Substitutions in a nanobody against a bacterial HD/PDEase domain-containing protein

The target, an HD/PDEase domain-containing protein: MDFGCAAYCPYAEQCVGDLPPELLAQKEDLLKDRVAIEMKRYFKNDFKRIGHASRVARYAERIGKKEKGNPAVVLAAAYLHDIGIHEAENKHGSTAAEFQETEGPPIAKSILVKLGAKEELIDEVCDIIAHHHHPRSGDSINFKIVYDSDLLENLDEKQKKKPMATEKLRGIIAKSFLTESGREMANEVLLGT

The starting nanobody, numbered sequentially along the chain: QVQLVESGGGLVQAGGSLKVSCAASGRNLFVFLMAWFRQAPGKEREFVSGIRFSGKAYYADSVKGRFTISRDNTKNTVSLQMDSLKPEDTAVYYCAASRYSSKNSYKPENMDYWGQGTQVTVSS

This is the structural model for those sequences.
């Protein structure tokens, strides 16, 4: 069964417009799996980037359940948050955050359009990707979940390579995480508490 | 951060067409929403048309069917094709943009950036 009408059906609006609520929920639940597949296709043999995105999505699912985020938005954004890295390097010679944030949203939009995502979801996911390193006043719970998930994964990677002092790490967890569930998970993962 | 520059204004006869464009430049170039507002002498600034990053377009009732908004996210530009122009369309046209979605996306107070405006004059 084709779960993404836009990708395999030129009449996508006809496929989604009158679906029963149960089928709409099933379609949105399966969207995350299709986004993950498209992210892997885009990165090809860049297993480091694929692995990072997948681990961020796993944290985002767990934090998002506790914070009552929108799973379709949160998981799509988590899988796609770094999708601009290759284009940032190609166009700007740098994978710095500002270039990733510039190059990621058009690529994420292209993927989500292909999968038949609703325009509202496309807009929110691309907005999250465009600012995923730069929290703003008034950011949604969905943005905060993705931000905390990425921060946790990055800190976990850093701790494995070059551990920082426990007190410094405690300070970062207290100061930099945006959700209570994100802080709780960071304590568990990074400090064993 | 984002700077908006309009172009394409001018003088046109009633019934004619004109295209105005707006280019965004600067650092951190993502804008969620781009919109056109206009202000005639002695009147308040009013919404004309807007377009989200996704491509969803909106129009004021007074311009529906005559104006078409489009957006090129790779060039960070928005354009407004204005057909069947009327003298009441005479105004300074302002490009505006918002970095973040809001409850009422097309209110002036929800716009983070404004251009300087371009004059459109429709003669009878």
């Amino acid at each position: 069964m084709d779960f993404g009408c836009a990708a395999y059906c030129p009449y996508a609006e006809q496929c989604v417009g009158d679906l029963p609520p149960e089928l709409l929920a099933q379609k949105e639940d399966l969207l995350k799996d299709r986004v993950a597949i498209e992210m892997k296709r885009y990165f090809k043999n860049d297993f480091k980037r694929i692995g990072h995105a997948s681990r961020v999505a796993r944290y985002a699912e767990r934090i998002g359940k506790k914070e009552k985020g929108n799973p379709a938005v949160v998981l799509a954004a988590a899988y796609l948050h770094d999708i601009g890295i290759h284009e940032a390097e190609n166009k700007h010679g740098s994978t710095a955050a500002e270039f990733q944030e510039t190059e990621g949203p058009p690529i994420a939009k292209s993927i989500l359009v292909k999968l038949g995502a609703k325009e509202e979801l496309i807009d929110e996911v691309c907005d999250i990707i465009a600012h995923h390193h730069h929290p703003r006043s008034g950011d949604s719970i969905n943005f905060k979940i993705v931000y905390d998930s990425d921060l946790l994964e990055n800190l976990d990677e850093k701790q494995k390579k070059k551990p920082m002092a426990t007190e410094k790490l405690r300070g970062i967890i207290a100061k930099s995480f945006l959700t209570e569930s994100g802080r709780e998970m960071a304590n568990e993962v990074l400090l064993g508490t | 951060q984002v700077q908006l520059v309009e172009s394409g204004g001018g003088l046109v006869q009633a019934g004619g067409s004109l295209k105005v464009s707006c280019a965004a430049s600067g650092r951190n170039l993502f804008v969620f929403l781009m919109a056109w507002f206009r202000q005639a002498p002695g009147k308040e600034r009013e919404f004309v048309s807007g377009i989200r990053f996704s491509g969803k377009a909106y129009y004021a009732d007074s311009v529906k069917g005559r104006f078409t908004i489009s957006r090129d996210n790779t060039k960070n530009t928005v354009s407004l094709q204005m057909d069947s122009l009327k003298p009441e369309d005479t105004a300074v046209y302002y490009c505006a943009a918002s970095r973040y979605s809001s409850k009422n996306s097309y209110k002036p107070e929800n716009m983070d950036y404004w251009g300087q405006g371009t004059q459109v004059t429709v003669s009878s």

Every structure and every effect on binding described here came from computation, not experiment.

Round 1. The binder received F to R at position 32 and G to D at position 55, and the predicted effect was positive. F32, in CDR1, had packed against target D123, whereas R32 formed a salt bridge with target D127. In CDR2, D55 paired with target K109, which glycine had only grazed. Either charge pairing could explain the gain. This variant became the parent, the design on which further substitutions were made.

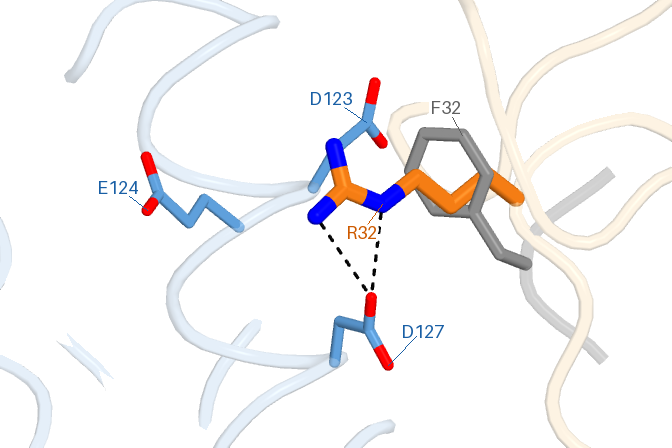
F to R at position 32 near target D123, E124 and D127, with the old side chain gray, the new one orange and target residues blue. In every panel, a dashed line is a polar contact in that particular model; a bond that most other predictions lack is treated as absent in the text.

Round 2. N to I at position 28, R to K at 32, F to I at 53 and S to F at 101 were expected to reduce affinity greatly. No reliable complex emerged. In the parent, binder F53 had rested on target P105, P106, K109 and C126, while N28 and S101 had been peripheral. Losing that ring was one plausible cause, and the parent was kept.

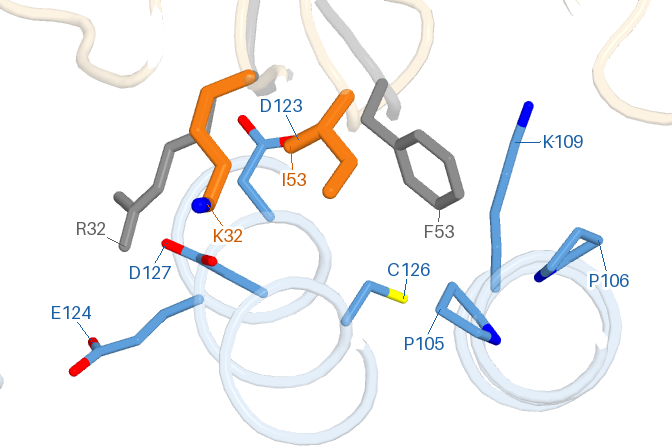
R to K at 32 and F to I at 53, overlaid on the parent's pose near target P105, K109 and D127.

Round 3. With R to F at position 27, R to K at 32, R to H at 52 and D to E at 55, predicted affinity was much lower. The binder could not be placed with confidence. Its R32, R52 and D55 had formed salt bridges with target D127, D123 and K109, respectively. Such pairings depend on reach as well as charge, and may all have been disturbed.

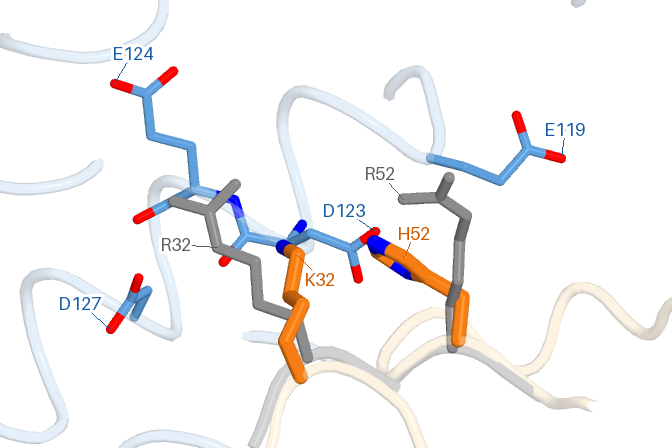
R to K at 32 and R to H at 52, overlaid on the parent's pose near target D123 and D127.

Round 4. F to L at position 30 and F to I at 53 were predicted to be strongly deleterious. Binder F30 had covered target P105, C126, D127 and A130, next to the patch under F53. The variant had no dependable pose, suggesting that branched side chains could not replace flat rings on this helical surface.

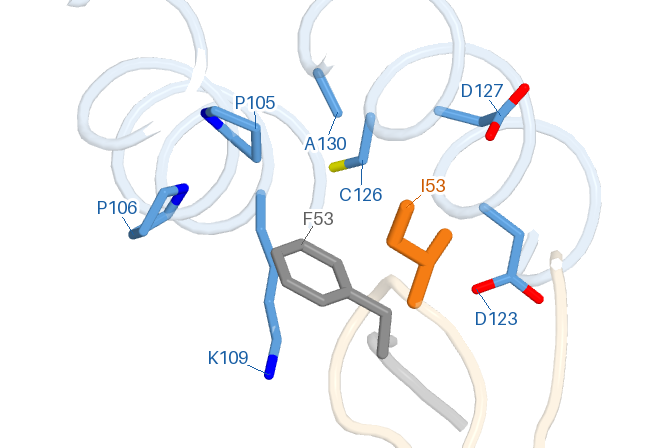
F to I at 53 near target P105, P106, K109 and C126.

Round 5. The pair F to L at position 53 and S to Y at 101 was expected to hurt badly. Again the binding mode was unresolved. Leucine may have covered the target's prolines poorly, or tyrosine may have been too bulky where serine had just brushed target D123. The parent stood.

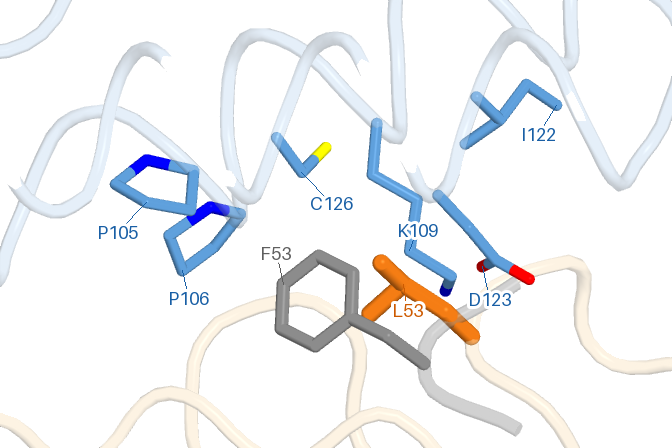
F to L at 53 near target P105, P106, K109 and C126.

Round 6. L to S at position 29, F to Y at 30, V to L at 31 and R to A at 32 were expected to enhance affinity greatly. Binder Y30 kept the ring's packing, extended it to target H131 and hydrogen-bonded to target D127. A32 gave up the D127 salt bridge, which was evidently dispensable here; S29 and L31 made little or no contact. CDR3 also engaged, with binder Y100 against target H131 and R136 and the binder's R99 backbone bonded to H131, although binder R52 lost its salt bridge. All these substitutions passed into the new parent.

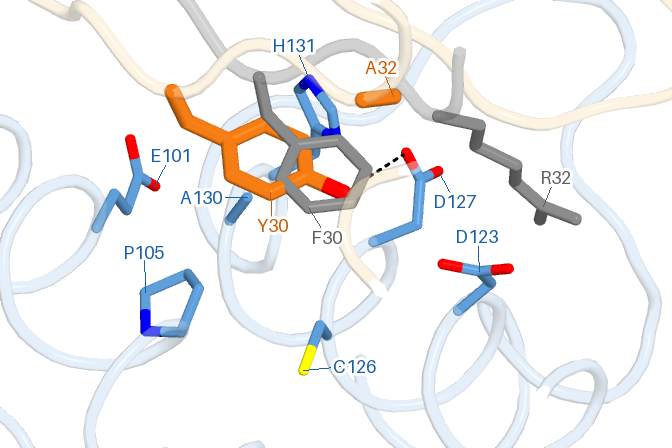
F to Y at 30 and R to A at 32 near target P105, D127, A130 and H131.

Round 7. For S to T at position 29 and Y to F at 30, the predicted effect was negative. Threonine, like serine, only grazed target T102. Binder F30 lost the hydrogen bond to target D127 and the packing on H131, and the R99 backbone bond disappeared. The missing hydroxyl was the likelier cause, so far as contacts could tell, and Y30 stayed.

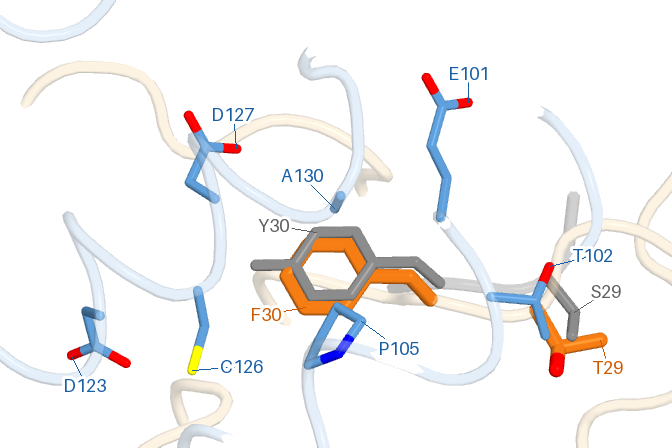
S to T at 29 and Y to F at 30 near target T102, P105 and D127.

Round 8. S to G at position 101 and M to Y at 111 were predicted to be beneficial. Glycine kept serine's backbone hydrogen bond to target D127, while position 111 had no steady contact before or after. Binder R52 gained salt bridges with target E120 and D123, and binder S102 packed on D123, though Y30's packing narrowed to target P105 and A130. Removing a side chain may have let CDR3 settle against the acidic helix. This became the parent.

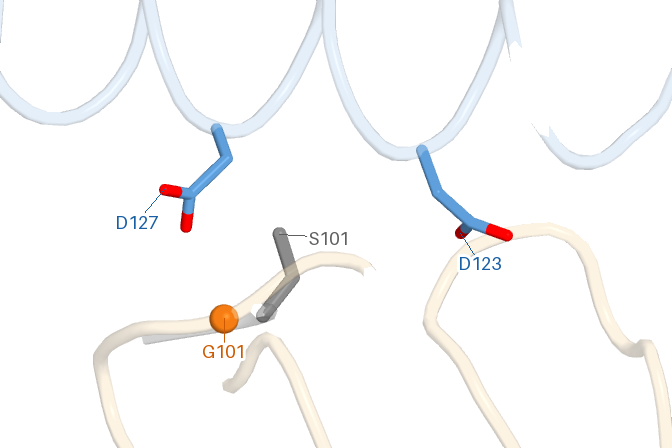
S to G at 101 near target D123 and D127.

Round 9. Predicted affinity was far lower after N to F at position 28, Y to M at 30, R to H at 52 and K to A at 56. No credible pose was found. The binder had surrendered Y30's ring, R52's charge pairing and K56's packing on target E119 at once, so their separate costs were unknown.

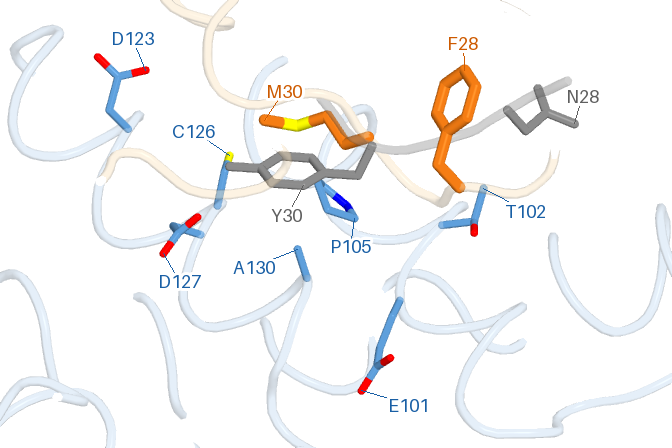
N to F at 28 and Y to M at 30, overlaid on the parent's pose near target T102, P105 and A130.

Round 10. R to V at position 52 and S to V at 102 were expected to hurt considerably. Binder V52 still touched target D123 but could form no salt bridge, and V102 lost serine's contact with target D123 and E124. A new pairing of binder K56 with target E120 did not compensate. Nonpolar side chains seemed ill suited to this acidic stretch.

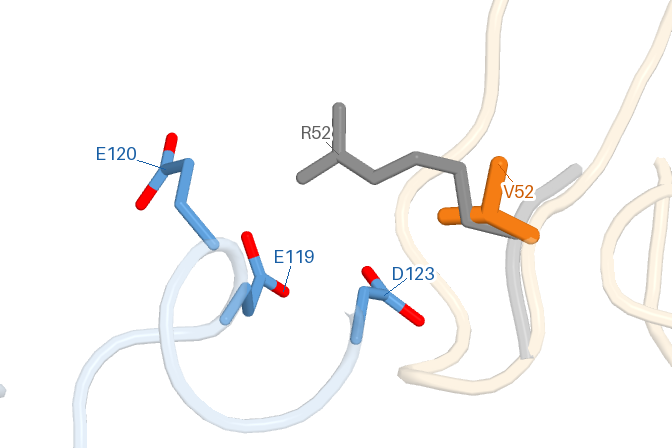
R to V at 52 near target E119, E120 and D123.

Round 11. The predicted effect of S to W at position 29, Y to S at 30, S to A at 54 and R to G at 99 was strongly negative. The complex could not be modelled reliably. Binder S54 had hydrogen-bonded to target D123 through both backbone and side chain. Alanine lacks the hydroxyl, and serine at 30 lacks the ring; either loss could have mattered.

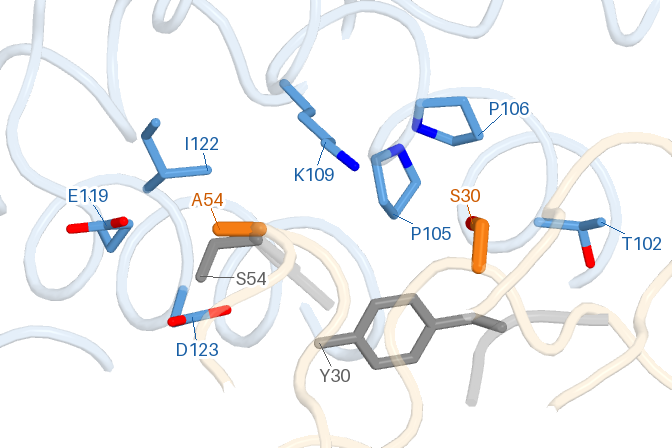
Y to S at 30 and S to A at 54, overlaid on the parent's pose near target P105, I122 and D123.

Round 12. R to S at position 52 and Y to S at 100 were expected to reduce affinity. Binder S52 offered target D123 a hydrogen bond in place of arginine's salt bridges, and binder K56 paired with target E120. S100 lost tyrosine's packing on target H131 and R136. The retained polar link to D123 may explain why the cost was smaller than in round 10.

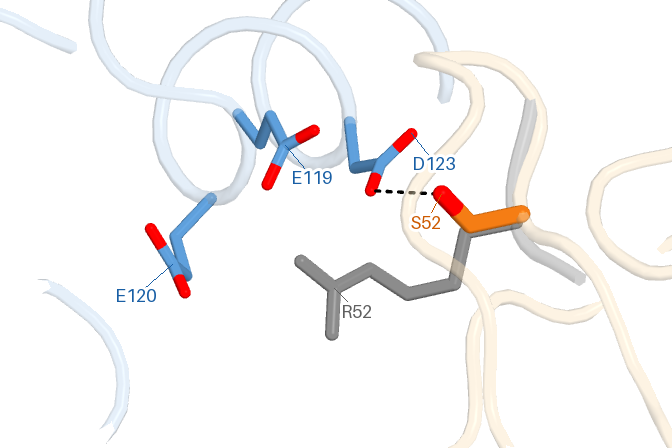
R to S at 52 near target E119, E120 and D123.

Round 13. A to R at position 32, R to N at 52, K to Y at 56 and S to Y at 102 were predicted to be highly deleterious. The pose was left uncertain. Binder positions 52 and 56 lost their positive charge beside target E119, E120 and D123, and tyrosine at 102 may have crowded target D123 and E124.

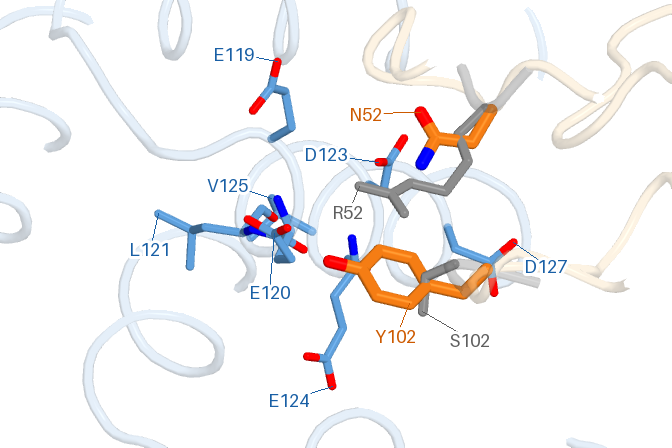
R to N at 52 and S to Y at 102, overlaid on the parent's pose near target E120, D123 and E124.

Round 14. With R to K at position 52 and S to H at 54, predicted affinity fell sharply. Binder K52 scarcely reached target D123, so charge alone did not reproduce arginine's salt bridges. H54 still packed on target E119 and I122 but lost serine's side-chain bond to D123. The backbone bonds from binder F53 to target D123 and from G101 to target D127 also vanished, suggesting a wider loosening.

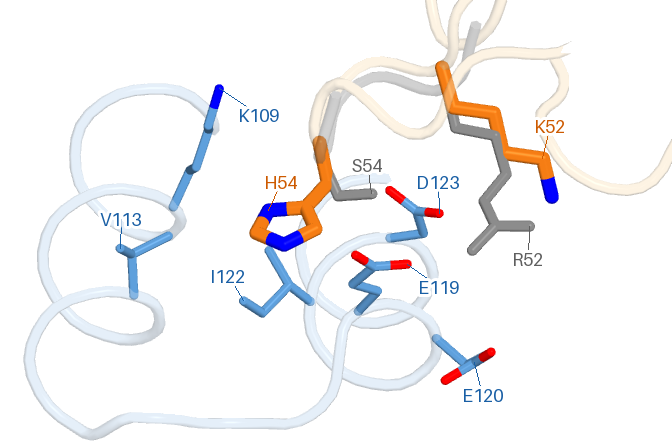
R to K at 52 and S to H at 54 near target E119, E120, I122 and D123.

Round 15. S to T at position 29, R to Y at 52, S to D at 54 and Y to F at 100 were expected to reduce affinity severely. No trustworthy pose resulted. Removing the binder's R52 while placing a carboxylate at 54, beside target E119 and D123, plausibly exchanged attraction for repulsion.

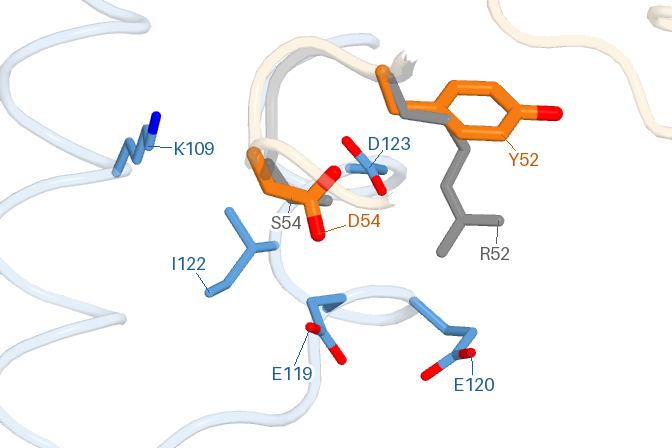
R to Y at 52 and S to D at 54, overlaid on the parent's pose near target E119, E120 and D123.

Round 16. R to N at position 99 and Y to A at 100 had a negative predicted effect. Binder R99 had made no steady contact in the parent, and N99 made only glancing ones. Alanine could not reach target H131 and R136 as tyrosine had. Binder R52's salt bridges were lost too, hinting that CDR3 influenced how CDR2 sat.

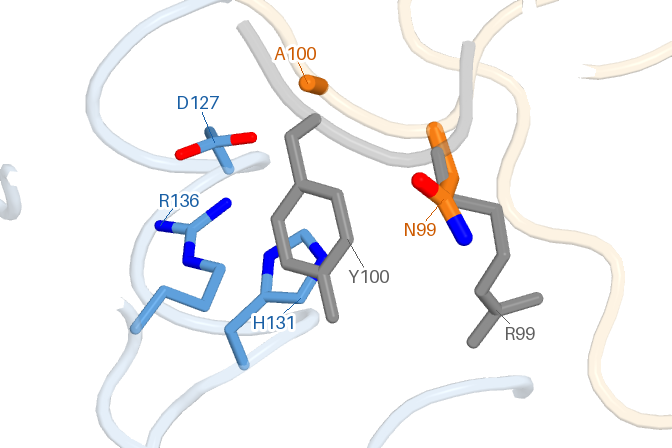
R to N at 99 and Y to A at 100 near target D127, H131 and R136.

Round 17. R to S at position 99 and G to A at 101 were expected to hurt. Binder S99 lay only loosely against the target, and A101 packed on target D127 without glycine's backbone bond. Binder R52's salt bridges and Y100's contact with target H131 disappeared. A methyl group may have displaced the loop, though R99 was removed both here and in round 16 and may have had an indirect role.

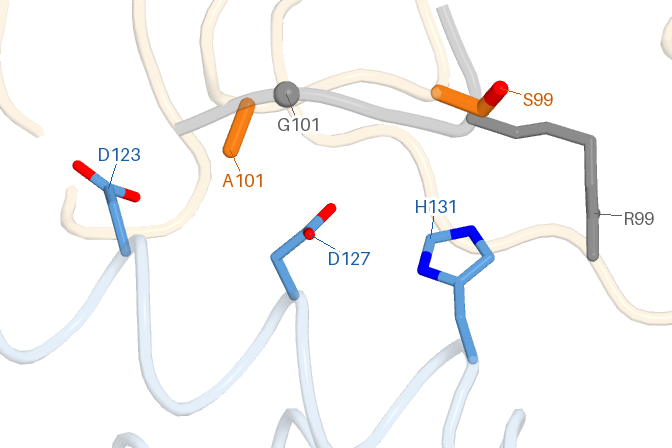
R to S at 99 and G to A at 101 near target D123, D127 and H131.

Round 18. Y to F at position 30 and A to D at 32 were predicted to be very deleterious. Binder F30 packed broadly, but D32 put a negative charge against target D127, where alanine had made no steady contact. Binder G101's bond to D127 and Y100's packing on target H131 were lost. Repulsion probably contributed, since F30 had accompanied a smaller loss in round 7.

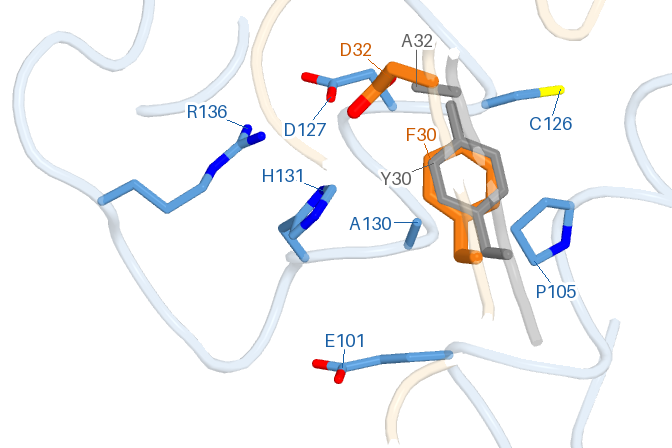
Y to F at 30 and A to D at 32 near target P105, D127 and A130.

The best design was therefore that of round 8. It carried S29, Y30, L31, A32, D55, G101 and Y111 as its substitutions, had a confidently modelled interface, and had much higher predicted affinity than the start.

Its sequence: QVQLVESGGGLVQAGGSLKVSCAASGRNSYLALMAWFRQAPGKEREFVSGIRFSDKAYYADSVKGRFTISRDNTKNTVSLQMDSLKPEDTAVYYCAASRYGSKNSYKPENYDYWGQGTQVTVSS

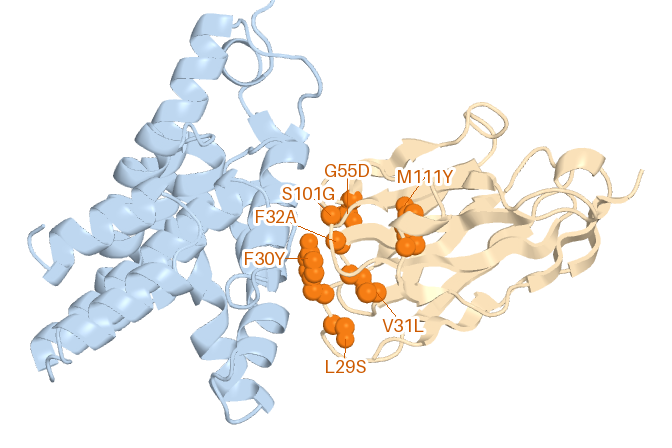
The whole final complex, with the target pale blue, the binder pale orange and side chains that differ from the start as orange spheres.

For this target, the predictions favored aromatic rings on the largely nonpolar patch: binder Y30 over target P105 and A130, and binder F53 over target P105, P106, K109 and C126. A further ring, binder Y100, covered target H131 and R136. The acidic helix favored arginine at binder position 52 for target E120 and D123, a small hydrogen-bonding serine at 54, and small residues at 32, 101 and 102, with glycine at 101 offering its backbone to target D127. At the edge, binder D55 complemented target K109, and binder K56 lay against target E119.

The predictions disfavored nonaromatic replacements at binder positions 30, 53 and 100, any tested replacement of R52, bulk at 54, 101 or 102, and acidic side chains at 32 or 54, facing the target's own carboxylates. Because substitutions always came in groups, each preference remained an inference from the combined outcomes.